# Reading an antibody interface on an OmpR/PhoB-type domain

The target is an OmpR/PhoB-type domain-containing protein from Actinomycetota: MIVGEHKKMSSTTSGLSPQEHAVYSVLETHKGRVVSRYNLVREAQLTELSDRRCDALISAIRGHLGSDRIVTVRRRGWMLTD

The starting binder is an antibody Fv: VH: EVQLVQSGPELKKPGASVKVSCKASGYTFTEYLLNWVRQAPGQGLEWMGWIIVILGEPTYADDFKGRFVFSLDTSVSTAYLQISSLKAEDTAVYYCERGMKFDNWGQGTLVTVSS VL: DIQVTQSPSSLSASVGDRVTITCITSTDVSKHLNWYQQKPGKVPKLLISGATTLQPGVPSRFSGSGSGTDFTLTISSLQPEDVATYYCLQQRGRKLTFGQGTKVEIK

Predicted complex (target, then binder):
């Protein structure tokens, strides 16, 4: 870890892969609103992504942001609350 | 059109309880979280917390943990704020609001607490 | 836990004056800060989202700037209809915080 960098980064997009950043950006655009898997993948321009890959991206973003920042709404999608 | 219609003003004594309603229309109720915001007379806006409607999961600001309870009846697209053990300092207008832009407000509900 | 300090608490200016209102946050909130106008007896109206994005229907004399911890709302030429209380709102994390408000009046 970089000594001068705090673990809790405010922006939190630092360190995300390009695909993770694309997914995060869609959630941020719709913050406080449930985003379906279909709309998430389409708006992130990742339409060839498998459901399993999409879930992995969400899990990775959740690891960067903290477990409570992204709400999973079973069978409906996800919501970023920040 | 999106509307949040709140219940009418309340006059209460200290120690009583009140339940403010916020009926939503013009959108899918479960699609957004709802905020509750307080504004005491002549004072600023104060975020009380939100409820994630699809989950029925409230989050409260630190100053509003305890006597303040958010709840829902999704069958009638209505959110509720219940305040127990009312104090004079609870006198305020209480707003519900949809989402994180804070651009869709209820009209507000004045709760007056006096002896 | 994020504190927001809004200044000044009130101001009085002449029609046509440039008015500046500031919000300073206790931690970096990136661009997650909005500005609102509230007239007496009315609900707040969104003016600026994401620190800098002017909302549709809001006059171009309103502008927002800043990122991180220091944010400014500017009214380039104050008009009589701009008499109101202005608030910023930070939206970083699970807690939201309004600034204390700035009451703007005409001399």
């Amino acid at each position: 870890m970089i000594v001068g960098e705090h673990k809790k980064m405010s922006s939190t997009t630092s360190g995300l892969s390009p695909q993770e950043h694309a997914v995060y950006s869609v959630l941020e655009t719709h913050k406080g609103r449930v985003v379906s898997r279909y709309n998430l993948v389409r708006e992130a321009q990742l339409t060839e992504l498998s459901d399993r890959r999409c879930d992995a991206l969400i899990s990775a973003i959740r690891g960067h942001l903290g477990s409570d920042r992204i709400v999973t709404v079973r069978r409906r999608g996800w919501m970023l609350t920040d | 059109e999106v509307q949040l219609v709140q219940s009418g003003p309340e006059l209460k004594k200290p120690g009583a309880s009140v339940k403010v309603s916020c009926k939503a229309s013009g959108y899918t109720f479960t699609e957004y979280l709802l905020n509750w915001v307080r504004q005491a007379p002549g004072q600023g806006l104060e975020w009380m917390g939100w409820i994630i409607v699809i989950l029925g999961e409230p989050t409260y600001a630190d100053d509003f943990k305890g006597r303040f309870v958010f709840s829902l009846d999704t069958s009638v697209s209505t959110a509720y704020l219940q305040i127990s053990s009312l104090k004079a300092e609870d006198t305020a207008v209480y707003y519900c609001e949809r989402g994180m832009k804070f651009d869709n407000w209820g009209q507000g509900t004045l709760v007056t607490v006096s002896s | 836990d994020i504190q927001v300090t809004q200044s000044p608490s009130s101001l009085s200016a002449s029609v046509g004056d440039r008015v500046t209102i500031t919000c300073i946050t206790s931690t970096d909130v990136s661009k997650h800060l909005n500005w609102y106008q509230q007239k007496p007896g009315k609900v707040p109206k969104l003016l600026i989202s994401g620190a800098t994005t002017l909302q549709p229907g809001v006059p171009s004399r309103f502008s927002g700037s800043g990122s991180g911890t220091d944010f400014t709302l500017t009214i380039s030429s104050l008009q009589p209809e701009d008499v109101a209380t202005y608030y910023c709102l930070q939206q970083r994390g699970r807690k939201l915080t309004f600034g204390q408000g700035t009451k703007v009046e005409i001399k």

Residues are numbered sequentially along each chain, without an antibody numbering scheme. All structures and changes in binding described here are predictions, and none has been measured.

The site combines loops, strands and part of a helix. The heavy chain lies against the target's Lys31–Val34 stretch and reaches Val71, Val73 and Thr81. The light chain meets the target's Glu28, Lys31, Asp68, Arg69 and Asp82. Each design is made from, and compared with, the best so far, called the parent.

## 1. Light-chain S30L

Computed binding stays about the same. Light-chain Ser30, in CDR-L1, has no steady contact with the target, and leucine only brushes the target's Ser10, probably burying too little surface to matter. Light-chain Arg94 also comes to rest against the target's Asp82, but the parent stays.

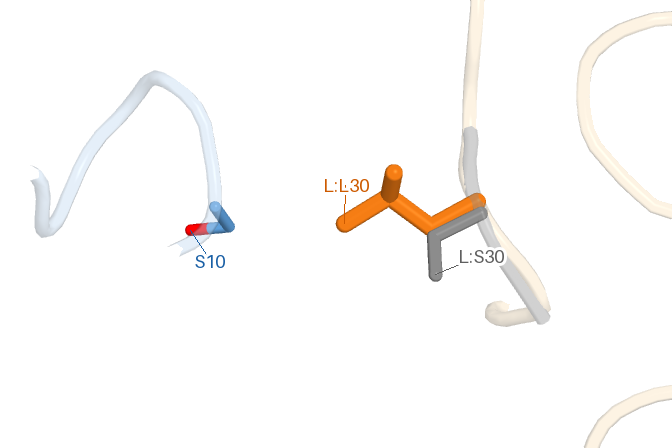
Light-chain S30L near target Ser10, with the old binder laid onto the new pose, the old side chain gray, the new one orange and target residues blue. Each close-up shows one of several predicted models, with close polar atoms joined by dashes; the discussion ignores those that don't recur across predictions.

## 2. Heavy-chain Y32P and light-chain S30F + G93D

This design is less likely to bind, by the model, and has no reliable pose. In the parent, heavy-chain Tyr32 packs on the target's Arg33, light-chain Gly93 makes a backbone hydrogen bond to the target's Asp82, and light-chain Ser30 is free. Proline removes the aromatic ring, while aspartate may put negative charge near an acidic residue. Either could hurt, and the phenylalanine's part is unknown.

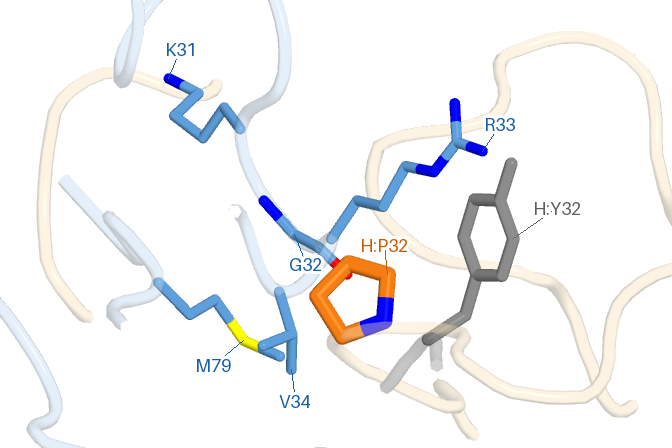
Heavy-chain Y32P laid onto the earlier design's pose, near target Gly32, Arg33 and Val34.

## 3. Heavy-chain I52V and light-chain R92Y

Computed binding goes down, and the model cannot place the antibody with confidence. Heavy-chain Ile52 only grazes the target's Val71 and Thr81, and light-chain Arg92 sits near the like charge of the target's Arg69. Removing that repulsion might seem helpful, so the old contacts do not explain the loss.

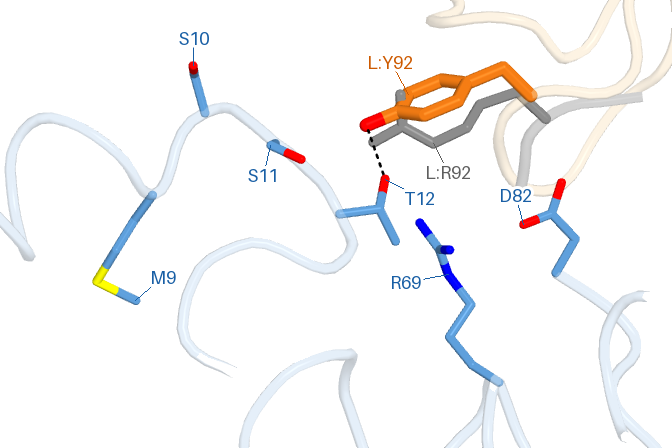
Light-chain R92Y with target Ser10, Thr12, Arg69 and Asp82.

## 4. Heavy-chain E31S and light-chain H32Y

By the model, binding becomes less likely, with no dependable pose. Heavy-chain Glu31 packs on the target's Arg33, forms a salt bridge with it, and bonds backbone to backbone with the target's Val34. Serine cannot supply the charge. Tyrosine may also fit poorly where light-chain His32 packs on and hydrogen-bonds to the target's Glu28.

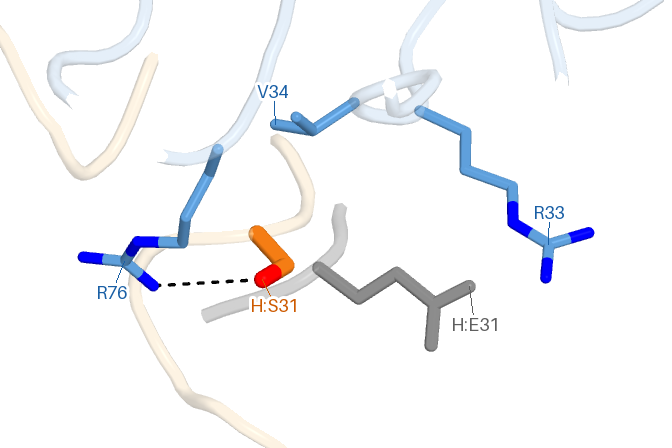
Heavy-chain E31S with target Arg33, Val34 and Arg76.

## 5. Heavy-chain L33V + I54L

Computed binding falls, and the pose becomes uncertain. Heavy-chain Leu33 packs on the target's Gly32 and shares a backbone hydrogen bond with it, while heavy-chain Ile54 packs on the target's Val73. Both changes stay hydrophobic but move a branch point, which suggests that shape matters at one position or both.

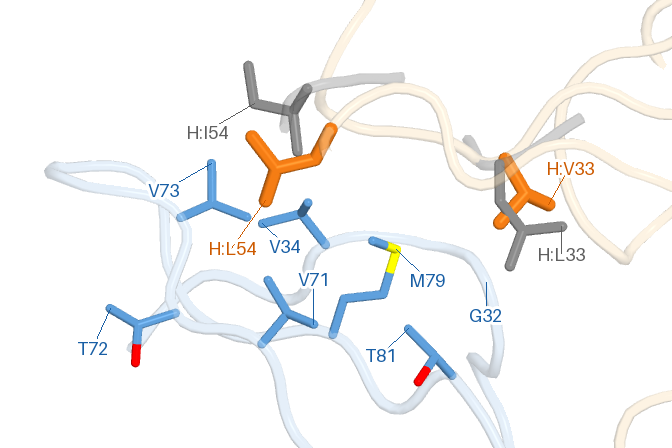
Heavy-chain L33V + I54L with target Gly32, Val73 and Met79.

## 6. Light-chain H32Y + R94D

The model finds this design less likely to bind and settles on no clear pose. Tyrosine again replaces the histidine that contacts the target's Glu28. Light-chain Arg94 packs on the target's Asp68, so aspartate there could create repulsion. H32Y has now been in two losing designs, though never alone.

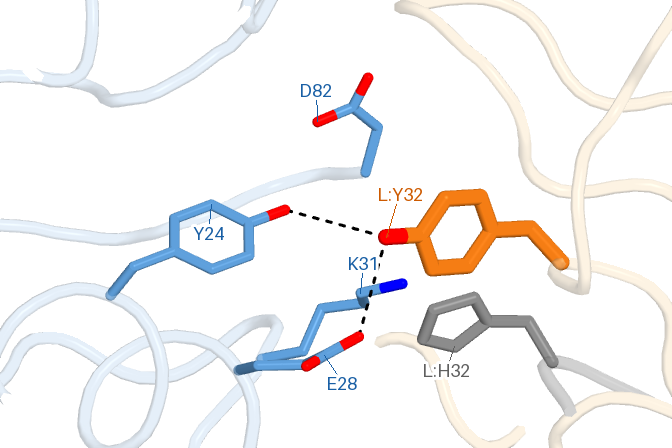
Light-chain H32Y with target Tyr24, Glu28, Lys31 and Asp82.

## 7. Light-chain G93N

Computed binding goes up, and this design becomes the parent. Asparagine, in CDR-L3, keeps glycine's backbone hydrogen bond to the target's Asp82 and adds one to the target's Arg69. A neutral amide plausibly suits this spot between opposite charges.

The wider interface shifts too. Heavy-chain Leu33 gains packing on the target's Met79, and heavy-chain Met100 on the target's Gly32 and Thr81. Light-chain His32 stops packing on the target's Glu28, and light-chain Gln91 loses its backbone bond to the target's Lys31.

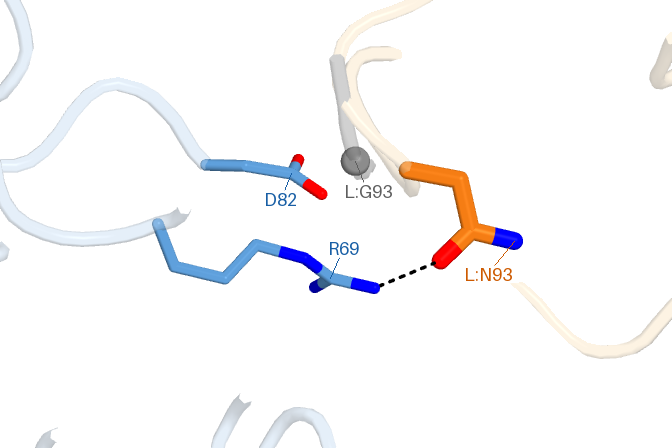
Light-chain G93N with target Arg69 and Asp82.

## 8. Heavy-chain Y32F + L33F

Computed binding drops sharply, leaving no trustworthy pose. In this parent, heavy-chain Tyr32 both packs on and hydrogen-bonds to the target's Arg33, and phenylalanine lacks its hydroxyl. A ring in place of heavy-chain Leu33 may also crowd the target's Gly32 and Met79.

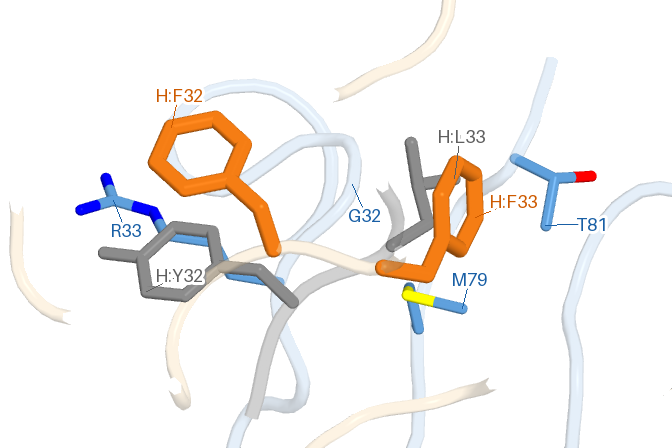
Heavy-chain Y32F + L33F with target Gly32, Arg33 and Met79.

## 9. Heavy-chain Y32H + G99M

This design is far less likely to bind, by the model, and its placement is unresolved. Histidine is shorter than tyrosine and may not reproduce its contacts with the target's Arg33. Heavy-chain Gly99, in CDR-H3, just reaches the target's Gly32, and there may be no room for methionine.

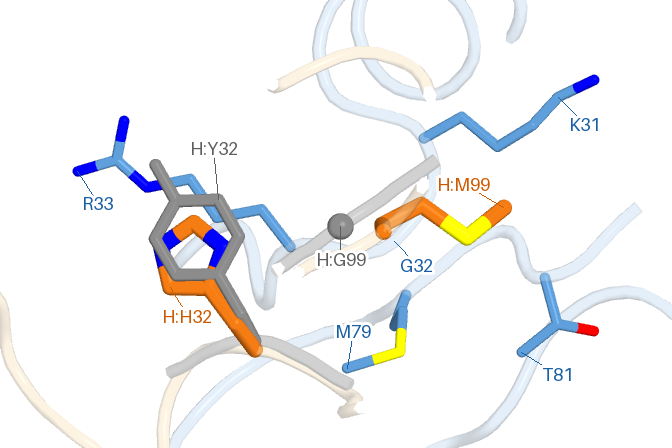
Heavy-chain Y32H + G99M with target Lys31, Gly32 and Arg33.

## 10. Heavy-chain L33W + L55I and light-chain N93T

Computed binding goes down steeply, with no credible pose. Tryptophan is much larger than the leucine packed on the target's Gly32 and Met79, and threonine may not reach the target's Arg69 as light-chain Asn93 does. Heavy-chain Leu55 has only a glancing contact with the target's Val71. The three effects cannot be separated.

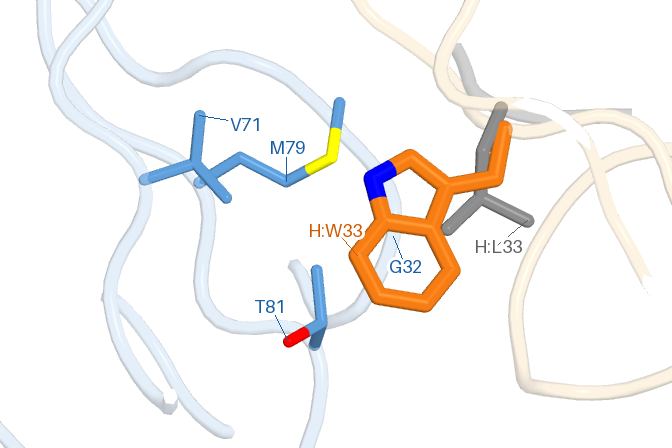
Heavy-chain L33W laid onto the earlier design's pose, near target Gly32, Met79 and Thr81.

## 11. Heavy-chain L33F + I52S

Binding is much less likely, by the model, which finds no convincing pose. Heavy-chain Leu33 and Ile52 both pack on the target's Met79. Enlarging one while making the other small and polar probably spoils that shared hydrophobic contact.

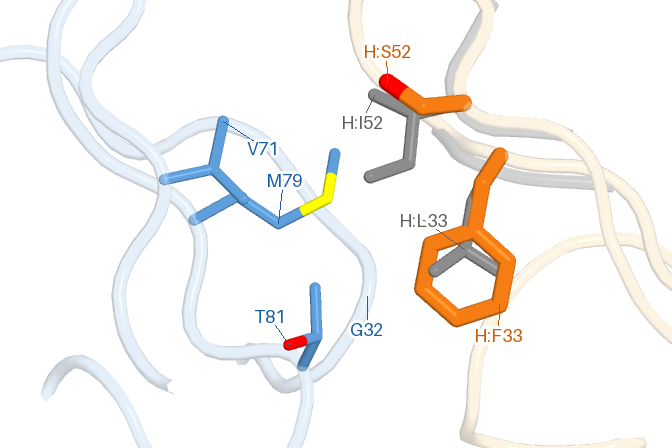
Heavy-chain L33F + I52S laid onto the earlier design's pose, near target Gly32, Val71 and Met79.

## 12. Heavy-chain T30W and light-chain R94S

Computed binding rises, and both changes pass into the new parent. Heavy-chain Thr30 scarcely reaches the target's Val34 and Arg76, whereas tryptophan packs on both. Its broad ring is well suited to lying against valine and arginine.

Light-chain Arg94 packs on the target's Asp68 and hydrogen-bonds to that residue's backbone and to the target's Thr81. Serine gives up Asp68 but packs on Thr81, bonding to both its side chain and its backbone. Heavy-chain Ile52 loses its packing on the target's Met79. Either change could carry the gain.

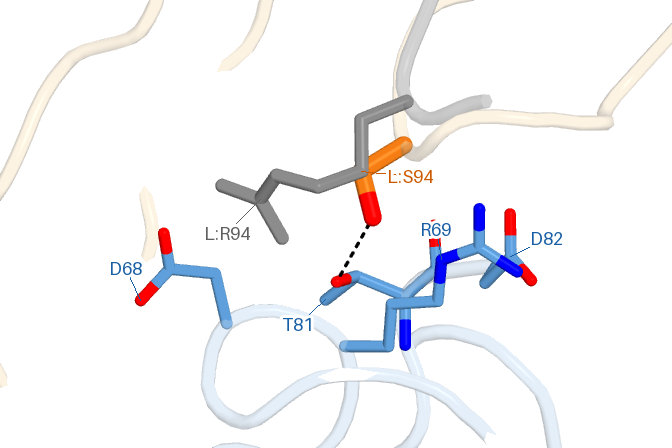
Light-chain R94S with target Asp68, Thr81 and Asp82.

## 13. Heavy-chain I54W and light-chain S30D + H32K

The design is more likely to bind, by the model, and becomes the parent. In CDR-H2, tryptophan keeps isoleucine's packing on the target's Val73, extends it to Arg76, and hydrogen-bonds to the backbone of Arg74.

Light-chain Ser30 only skims the target's Ser11 and Thr12. Aspartate, a good hydrogen-bond acceptor, bonds to the target's Ser10 and Thr12, including the Thr12 backbone, and packs on Ser10. Light-chain His32 hydrogen-bonds to the target's Lys31. Lysine instead packs on the target's Thr12 and Asp82, bonds to Tyr24 and the Asp82 backbone, and forms a salt bridge with Asp82.

Light-chain Arg92 loses its own salt bridge to that aspartate, and heavy-chain Glu31 stops packing on the target's Arg33. Heavy-chain Ile52 regains the target's Met79, and light-chain Asn93 now packs on the target's Arg69. The credit belongs to the three changes together.

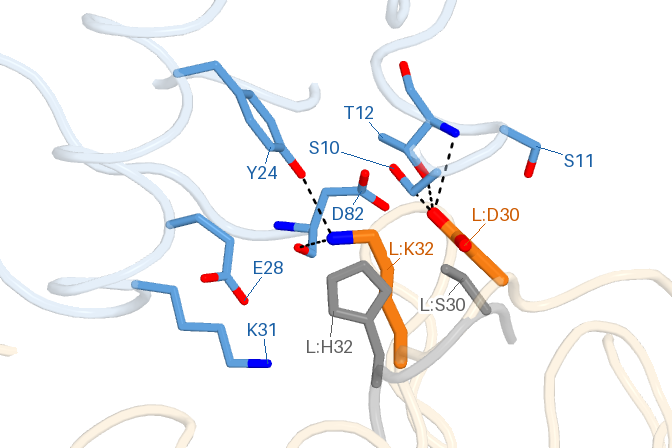
Light-chain S30D + H32K with target Ser10, Thr12, Tyr24 and Asp82.

## 14. Light-chain N93H

Computed binding goes down, so asparagine stays. Histidine loses the hydrogen bond and packing with the target's Arg69 and keeps only a faint touch on the target's Asp82. Light-chain Lys32 loses its packing on the target's Thr12 and its bond to the Asp82 backbone, and heavy-chain Met100 leaves the target's Thr81. The ring apparently cannot match the amide's geometry.

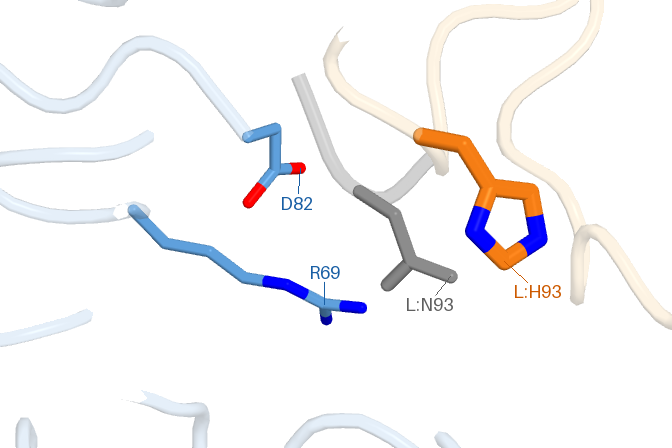
Light-chain N93H with target Arg69 and Asp82.

## 15. Heavy-chain L33P + W54P and light-chain D30E

By the model, this design is far less likely to bind, and no firm pose emerges. Proline lacks a backbone NH, which threatens the bond between heavy-chain position 33 and the target's Gly32. The second proline removes the ring packed on the target's Val73 and Arg76. Glutamate may overreach the target's Ser10 and Thr12.

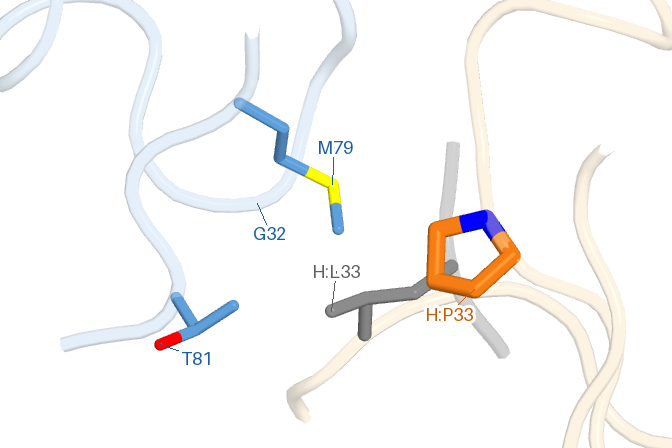
Heavy-chain L33P with target Gly32, Met79 and Thr81.

## 16. Heavy-chain L55F

Computed binding declines, and the parent is kept. Heavy-chain Leu55 packs on the target's Arg74, whereas phenylalanine packs on Val71. Heavy-chain Ile52 loses the target's Val71 and Met79, and heavy-chain Trp54 loses its bond to the Arg74 backbone. The larger ring seems to displace its neighbours.

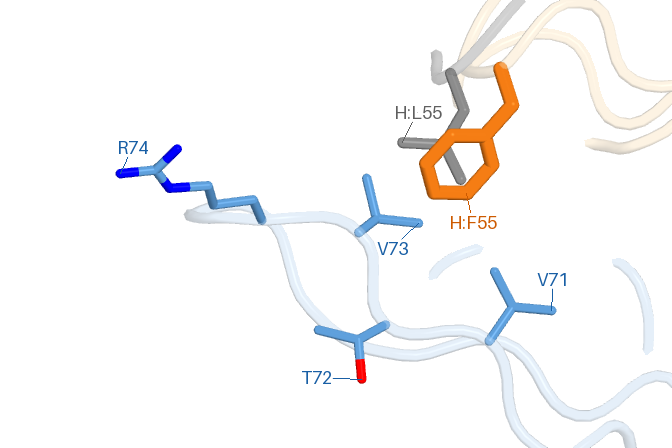
Heavy-chain L55F with target Val71, Val73 and Arg74.

## The best design and what this target wants

Design 13 is the best, carrying heavy-chain T30W + I54W and light-chain S30D + H32K + G93N + R94S. It has a confidently predicted interface and is far more likely to bind than the start, by the model.

Its sequence is: VH: EVQLVQSGPELKKPGASVKVSCKASGYTFWEYLLNWVRQAPGQGLEWMGWIIVWLGEPTYADDFKGRFVFSLDTSVSTAYLQISSLKAEDTAVYYCERGMKFDNWGQGTLVTVSS VL: DIQVTQSPSSLSASVGDRVTITCITSTDVDKKLNWYQQKPGKVPKLLISGATTLQPGVPSRFSGSGSGTDFTLTISSLQPEDVATYYCLQQRNSKLTFGQGTKVEIK

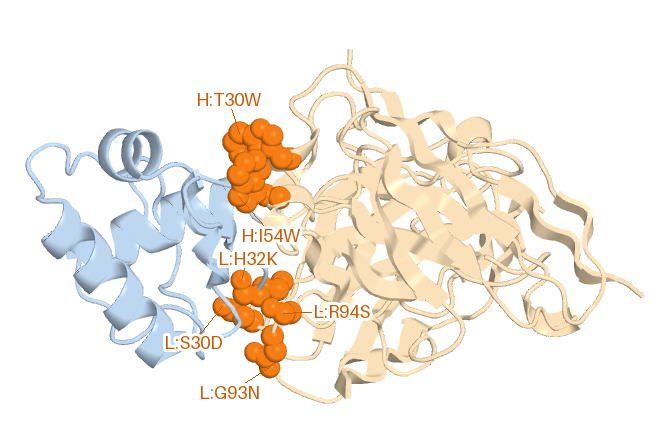
The final complex, with the target pale blue, the binder pale orange and side chains that differ from the start as orange spheres.

On the heavy chain, the predictions favor keeping Glu31, Tyr32 and Leu33, which give the target's Gly32–Val34 stretch a salt bridge, an aromatic partner and backbone hydrogen bonds. Around them, the best design uses tryptophans at 30 and 54 for the target's Val34, Val73 and Arg76. Aliphatic residues at 52 and 55 cover the target's Val71, Met79 and Arg74, while heavy-chain Trp50 and Met100 pack on the target's Thr81.

On the light chain, the predictions favor well-fitted polar groups: aspartate at 30 for the target's Ser10 and Thr12, lysine at 32 for Asp82 and Tyr24, asparagine at 93 for Arg69, and serine at 94 for Thr81. Only the asparagine's benefit is shown in isolation.

The clearest things to avoid are histidine at light-chain 93 and phenylalanine at heavy-chain 55, each of which lowers computed binding alone. Every design that alters heavy-chain 31, 32 or 33 also fares worse, though always alongside other changes, so the predictions favor leaving that stretch intact.